Q: What is the target, and where does the binder sit on it?

A: It is a Bet v I/Major latex protein domain-containing protein from Cuscuta. The binder, a nanobody, sits on a patch made mostly of strands, with some loop and helix. Every structure and binding outcome here is computed, and none is measured.

Q: Here is the target sequence: MRSSSPMAAGQEEVPEWIGKATAKLQGPKPHQVWSVLVEDFCNIHRWLPAVDDCWQVAGVKGEVGAVRCVATGGGKKLCNETLISVDHGARCLSYRALENNVGIHRYVSTMKVLPAAEGGGGDDEAPGCRIEWSYEADPLDGMSRERFDGLIRNHLDGMVENLEKTFPLNS

And the starting nanobody: QVQLVESGGALVQPGGSLRLSCAASGFIFGIRLMRWYRQAPGKEREWVAGMVVRKDKPSYEDSVKGRFTISRDDARNTVYLQMNSLKPEDTAVYYCNVVGFPEYWGQGTQVTVSS

Predicted structure:
């Protein structure tokens, strides 16, 4: 959740945890990865091997206000998450945590699909892109910052593996 | 209206078998994670079995492994618990649970294993 509340002079509202993970992909095209992130928002377990299940609980698939439930830990750890922004032109979406039993108080995550080459535009039909997965959160109950960053990295690495298998470079 | 209706509870001799059913209705997006719990008199409710659909692997509490089998029929929105080699300590009210926020529970079905 991003705060837009005005602040008194000399005060700043800053989330306690801010993190980011980035990965390069060789085979998948930018539009293929973007389609996965949007269309499978409520089926993300198909792409995140550490997620046991994911299903829609509210809203309209692929639109702001869609709500998914994400299950991990053999189905014992649950978190509802809602899409709060989707920008198809920038290939950027954000979502925030809702009800959960995993110790999340406030958590907003953003995923972007970026061109393979830094600072340059890319051919949308050429293979290769980057995924940037970032978050802002209050500290989670029972979790260290380092352990949480590790979980995010592990999820991203698993997603990259599955995307490369599904959209391999060449034949 | 969301409803969970358990059935199949009965009185059975040790070593016998029962099949419990949990029929679900009113779930707009379907059901994904269902669990079985049980509660013996004077004890707290305990988890018995669950099914994680994506992994296609059920999980079980240790004392029922090898004896109980959870399964589902998606066309009927129904989950089953096949209980074999029943023991007196399996005597309890068995509850069906749909995982999520909110959580949903049935009213329970009584299983009694008596020698």
């Amino acid at each position: 959740m991003r705060s837009s509340s005005p602040m008194a002079a000399g005060q700043e509202e800053v989330p306690e945890w801010i993190g980011k993970a980035t990965a390069k992909l060789q085979g998948p095209k930018p539009h293929q990865v973007w389609s996965v992130l949007v269309e499978d928002f409520c089926n993300i377990h198909r792409w995140l091997p550490a997620v046991d299940d994911c299903w829609q609980v509210a809203g309209v698939k692929g639109e702001v206000g869609a709500v998914r439930c994400v299950a991990t830990g053999g189905g014992k750890k649950l978190c509802n998450e809602t899409l709060i922004s989707v920008d198809h032109g920038a290939r950027c979406l954000s979502y925030r945590a809702l009800e959960n039993n995993v110790g999340i108080h406030r958590y907003v995550s953003t995923m972007k699909v970026l061109p393979a080459a830094e600072g340059g535009g890319g051919d949308d039909e050429a293979p290769g892109c980057r995924i940037e997965w970032s978050y802002e959160a209050d500290p989670l109950d029972g979790m260290s910052r380092e352990r949480f960053d590790g979980l995010i990295r592990n999820h991203l690495d698993g997603m990259v593996e599955n995307l490369e298998k599904t959209f391999p470079l060449n034949s | 209206q969301v409803q969970l209706v358990e059935s199949g509870g009965a009185l059975v001799q040790p070593g016998g078998s029962l099949r419990l059913s949990c029929a679900a209705s009113g779930f707009i997006f379907g059901i994904r994670l269902m669990r079985w719990y049980r509660q013996a008199p004077g004890k707290e409710r305990e988890w018995v079995a669950g099914m994680v659909v994506r992994k296609d692997k059920p999980s079980y509490e240790d004392s029922v492994k090898g004896r109980f089998t959870i399964s589902r029929d998606d066309a009927r929105n129904t989950v089953y618990l096949q209980m074999n080699s029943l023991k007196p300590e399996d005597t309890a009210v068995y509850y069906c649970n749909v995982v999520g926020f909110p959580e949903y529970w049935g009213q329970g079905t009584q299983v009694t294993v008596s020698s």

Which residues form the site?

A: On the target, D52 through V57, K76 and L78 lie in strands, H45 in a helix, and V51, G74 and G75 in loops. Numbering runs sequentially along each chain, with no antibody scheme. From here on, residues are the binder's unless I assign them to the target.

Q: What happens with G100A and F101I, both in CDR3?

A: Predicted binding is greatly reduced. G100 only grazes target L78, while F101 rests against target L78, E99 and N100. The mutant has no reliable pose, so its contacts cannot show which substitution is responsible. The starting design remains the parent sequence, the best so far.

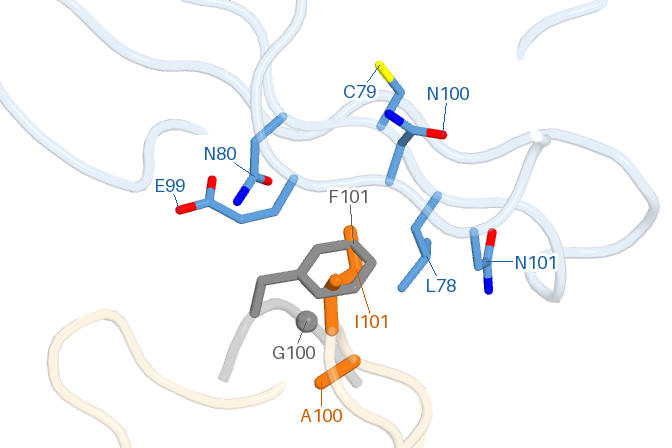
G100A and F101I near target L78, E99 and N100, with old side chains gray, new ones orange and target residues blue. Here and below, any dashes link polar atoms that lie close in one sampled model; the description keeps to bonds found in a majority of the models.

Q: And G100A with E103Q, also in CDR3?

A: This mutant comes out ahead in the prediction and becomes the parent sequence. Alanine's methyl group packs against target L78, which glycine hardly reaches, and may fill a small hydrophobic gap. Position 103 has no steady contact either way, though it sheds a negative charge. V52 gains contact with target D53, and V99 leaves target L78. Either substitution could be helping.

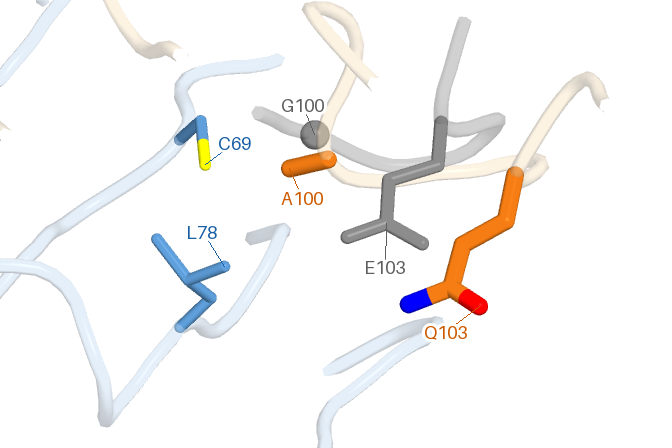
G100A and E103Q, with target C69 and L78.

Q: What about I28T and F29D in CDR1?

A: Predicted affinity is higher, and both carry forward. Position 28 makes no lasting contact before or after. F29 lies against target Q56, V57 and A58, and aspartate gives that up, while F101 picks up target C79. The contacts do not readily explain the gain, but that aromatic packing appears dispensable.

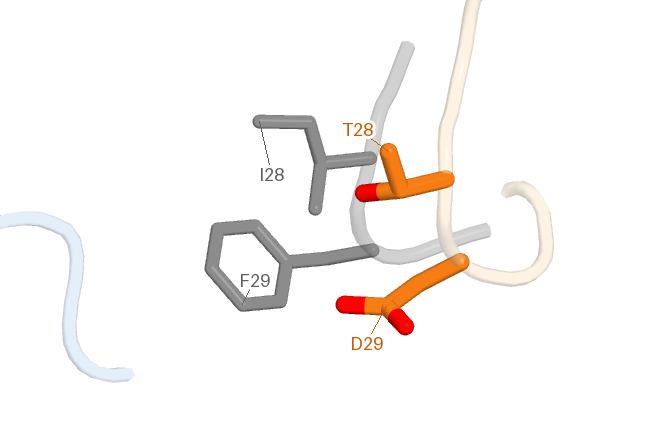
I28T and F29D, with the old binder laid onto the new pose and no target residue close enough to draw.

Q: How do R32G in CDR1 and R54K in CDR2 fare?

A: The mutant is far less likely to bind, by the model, and is dropped. Both arginines form salt bridges with target D53. R32 also leans on target W55, while R54 meets target H45 and hydrogen-bonds to the backbone of target D52. No dependable pose emerges afterward. Glycine removes a side chain, and lysine, though positive, may not reproduce arginine's broad hydrogen-bonding group.

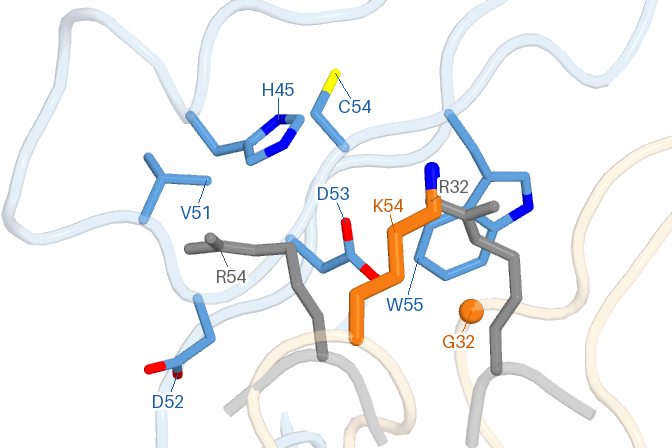
R32G and R54K beside target H45, D52, D53 and W55.

Q: What does L33K in CDR1 do together with R54S?

A: It scores far below the parent sequence, which stays. L33 packs against target G75 and L78, a largely nonpolar spot that probably suits lysine poorly. Serine is short and neutral, so it cannot replace the R54 salt bridge to target D53. Both explanations are inferences, since the mutant cannot be placed with confidence.

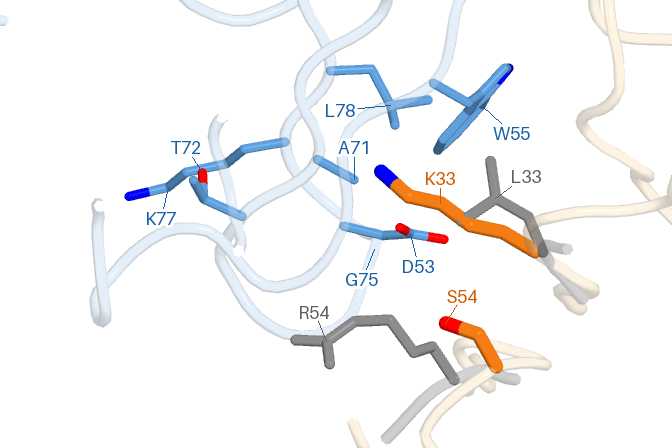
L33K and R54S laid onto the earlier pose, near target D53, W55, G75 and L78.

Q: And K55I with P58L in CDR2?

A: Predicted binding is improved, making this the new parent sequence. K55 forms a salt bridge with target D52, which isoleucine merely brushes. However, K57 takes over that bridge, so the acid still has a positive partner, which may be why K55 can go. Neither residue at 58 holds a contact. V52 loses its packing on target D53, and A100 on target L78, leaving the net gain unexplained.

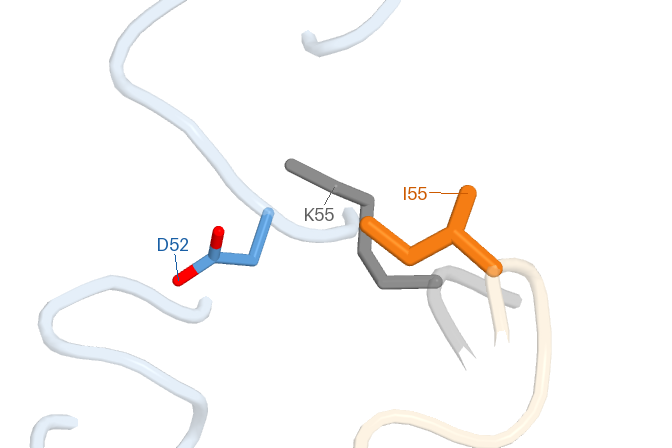
K55I next to target D52.

Q: What comes of R35I in CDR1 with S59P in CDR2?

A: That pair falls far behind in the prediction and is discarded. R35 hydrogen-bonds to the backbone of target G75 and K76, whereas S59 just skims target G74. The mutant finds no convincing pose. Isoleucine's side chain cannot make those bonds, and proline may distort the binder's backbone, so either could be at fault.

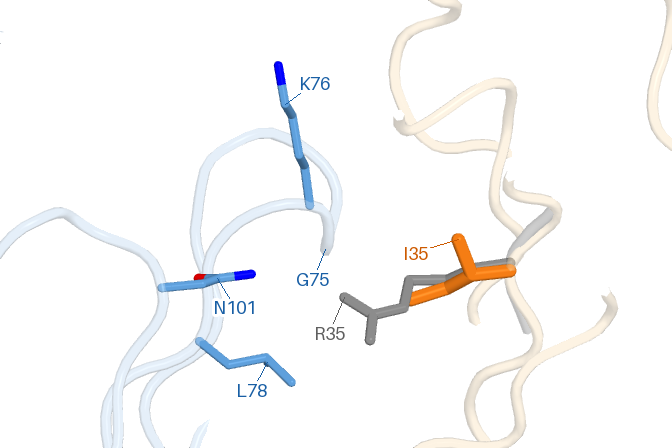
R35I laid onto the earlier pose, with target G75, K76, L78 and N101.

Q: How about R54H and S59N?

A: Predicted affinity is lower, so the parent sequence stands. Histidine still touches target D53 and hydrogen-bonds to it, but loses arginine's salt bridge and its contacts with target H45 and the target D52 backbone. N59 packs against target G73 and G74, bonding to the former's backbone, and V52 regains target D53. These additions seem not to repay what arginine provides.

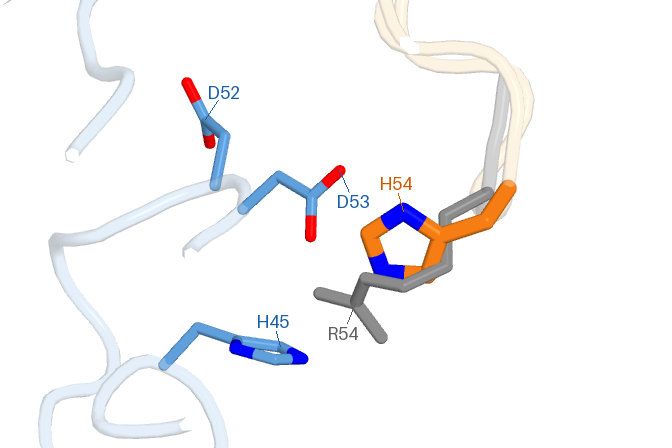
R54H among target H45, D52 and D53.

Q: What if the substitutions are R54Y and F101Y?

A: The mutant scores below the parent sequence and is not kept. Y54 preserves the packing on target H45 and D53 and the bond to the target D52 backbone, but lacks the salt bridge. F101 now rests on target V57, as does tyrosine in its place. This suggests that charge matters at 54, though the added hydroxyl at 101 could also contribute.

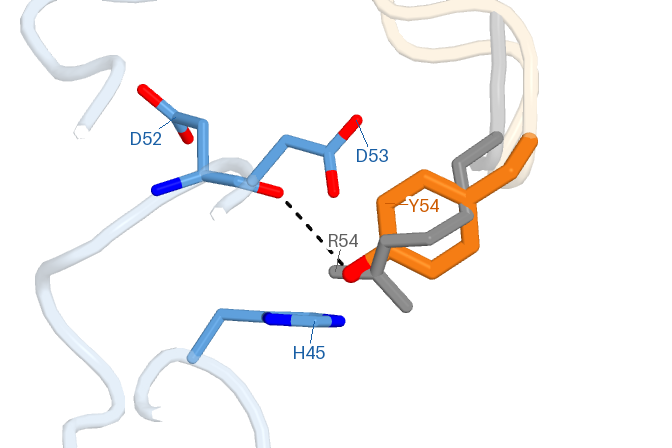
R54Y with target H45, D52 and D53.

Q: And D56N in CDR2 with F101I?

A: Predicted binding is sharply reduced, and the pair is set aside. Position 56 makes no stable contact as either residue. F101 lies against target V57, while isoleucine meets target L78 and E99 instead. That suggests CDR3 sits differently, but does not tell us which substitution causes the loss.

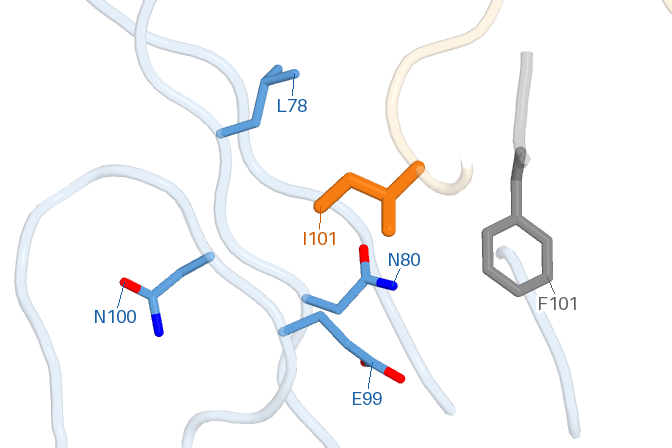
F101I near target L78, N80, E99 and N100, with the old binder laid onto the new pose.

Q: What is the result of R32F with R54L?

A: By the model, binding is much less likely, so the parent sequence is retained. Both arginines pair with target D53, and the mutant has no trustworthy pose. Hydrophobic replacements offer bulk, but would presumably leave that carboxylate without a charged partner.

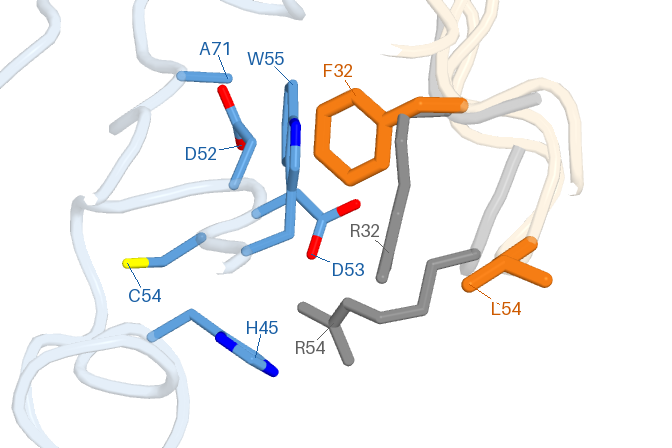
R32F and R54L laid onto the earlier pose, near target H45, D52, D53 and W55.

Q: What about D29G and Q103E?

A: Predicted binding is essentially unchanged, and the parent sequence stays. Position 29 has no steady contact as aspartate or glycine. Q103 lightly touches target L78, and glutamate loses even that. Both positions look peripheral, although opposing effects could cancel.

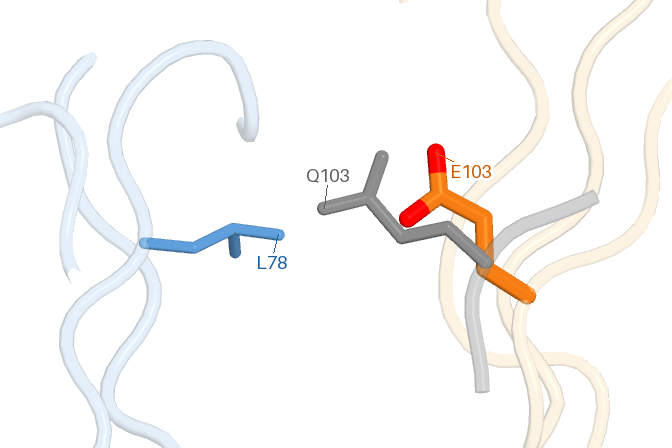
Q103E and target L78.

Q: How does R32F do alongside K57R in CDR2?

A: It comes out far behind in the prediction, and neither substitution is adopted. Phenylalanine keeps the contact with target W55 but loses the salt bridge to target D53. R57 maintains the bridge to target D52, without lysine's packing on that residue and target G74. The missing charge at 32 is a plausible cause, though it is not isolated.

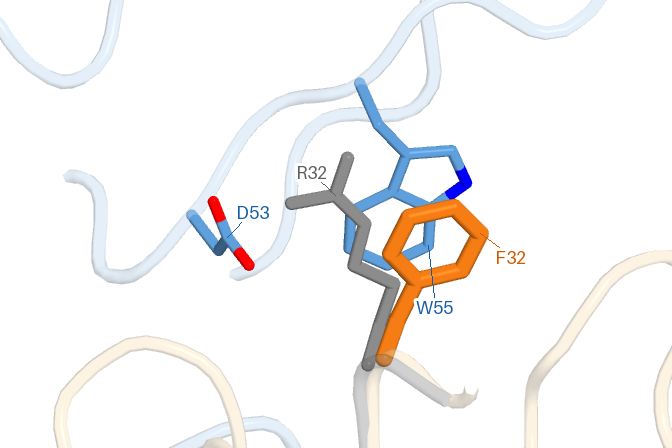
R32F beside target D53 and W55.

Q: And F101I with P102E in CDR3?

A: This mutant scores above the parent sequence and replaces it. Where F101 packs against target V57, isoleucine only grazes target W55, Q56 and V57. Position 102 has no persistent contact either way, but A100 gains a backbone hydrogen bond to target W55. Removing proline may free the loop to lie along the target strand. F101I fares badly in its other pairings, so its effect may depend on its partner.

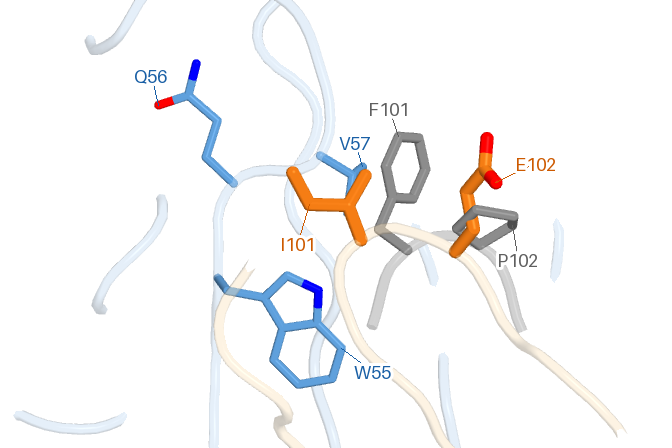
F101I and P102E near target W55, Q56 and V57.

Q: What happens with R32K plus G50R in CDR2?

A: Predicted affinity is much lower, and the mutant is dropped. R32 bridges to target D53 and lies against target W55, while G50 scarcely reaches target G74. No reliable pose remains. Lysine lacks the flat group that suits packing on tryptophan, and arginine at 50 may crowd the target loop; the two effects cannot be separated.

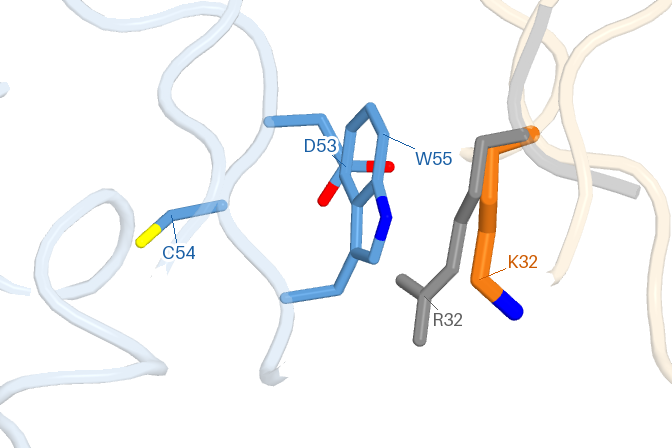
R32K laid onto the earlier pose, with target D53, C54 and W55.

Q: Which design is best overall?

A: The one carrying I28T, F29D, K55I, P58L, G100A, F101I, P102E and E103Q. It comes out far ahead of the start in the prediction, with a confidently modelled interface.

Its sequence is: QVQLVESGGALVQPGGSLRLSCAASGFTDGIRLMRWYRQAPGKEREWVAGMVVRIDKLSYEDSVKGRFTISRDDARNTVYLQMNSLKPEDTAVYYCNVVAIEQYWGQGTQVTVSS

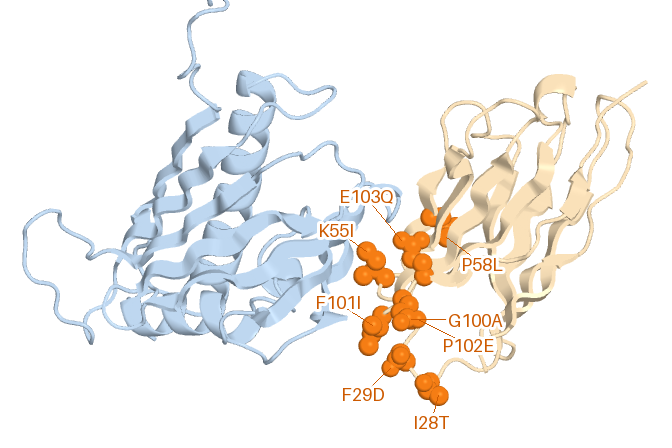
The final complex, with the target pale blue, the binder pale orange and side chains that differ from the start as orange spheres.

Q: So what does this target want from a binder?

A: The predictions favor positive side chains facing its acidic strand: arginines at 32 and 54 for target D53, and a lysine, here K57, for target D52. Around these they favor nonpolar packing, with L33 and V99 on target W55, L33 also on target G75 and L78, V52 on target D52 and G74, and framework W47 on target K76. Hydrogen bonds complete the interface, from R35 to the backbone of target G75 and from the A100 backbone to target W55.

They disfavor replacing R32 or R54, even with lysine, and putting a charge at 33 or a hydrophobic residue at 35, although each of those substitutions comes paired with another. Positions 28, 29, 55, 58 and 103 appear more tolerant, while CDR3 substitutions are best judged in combination.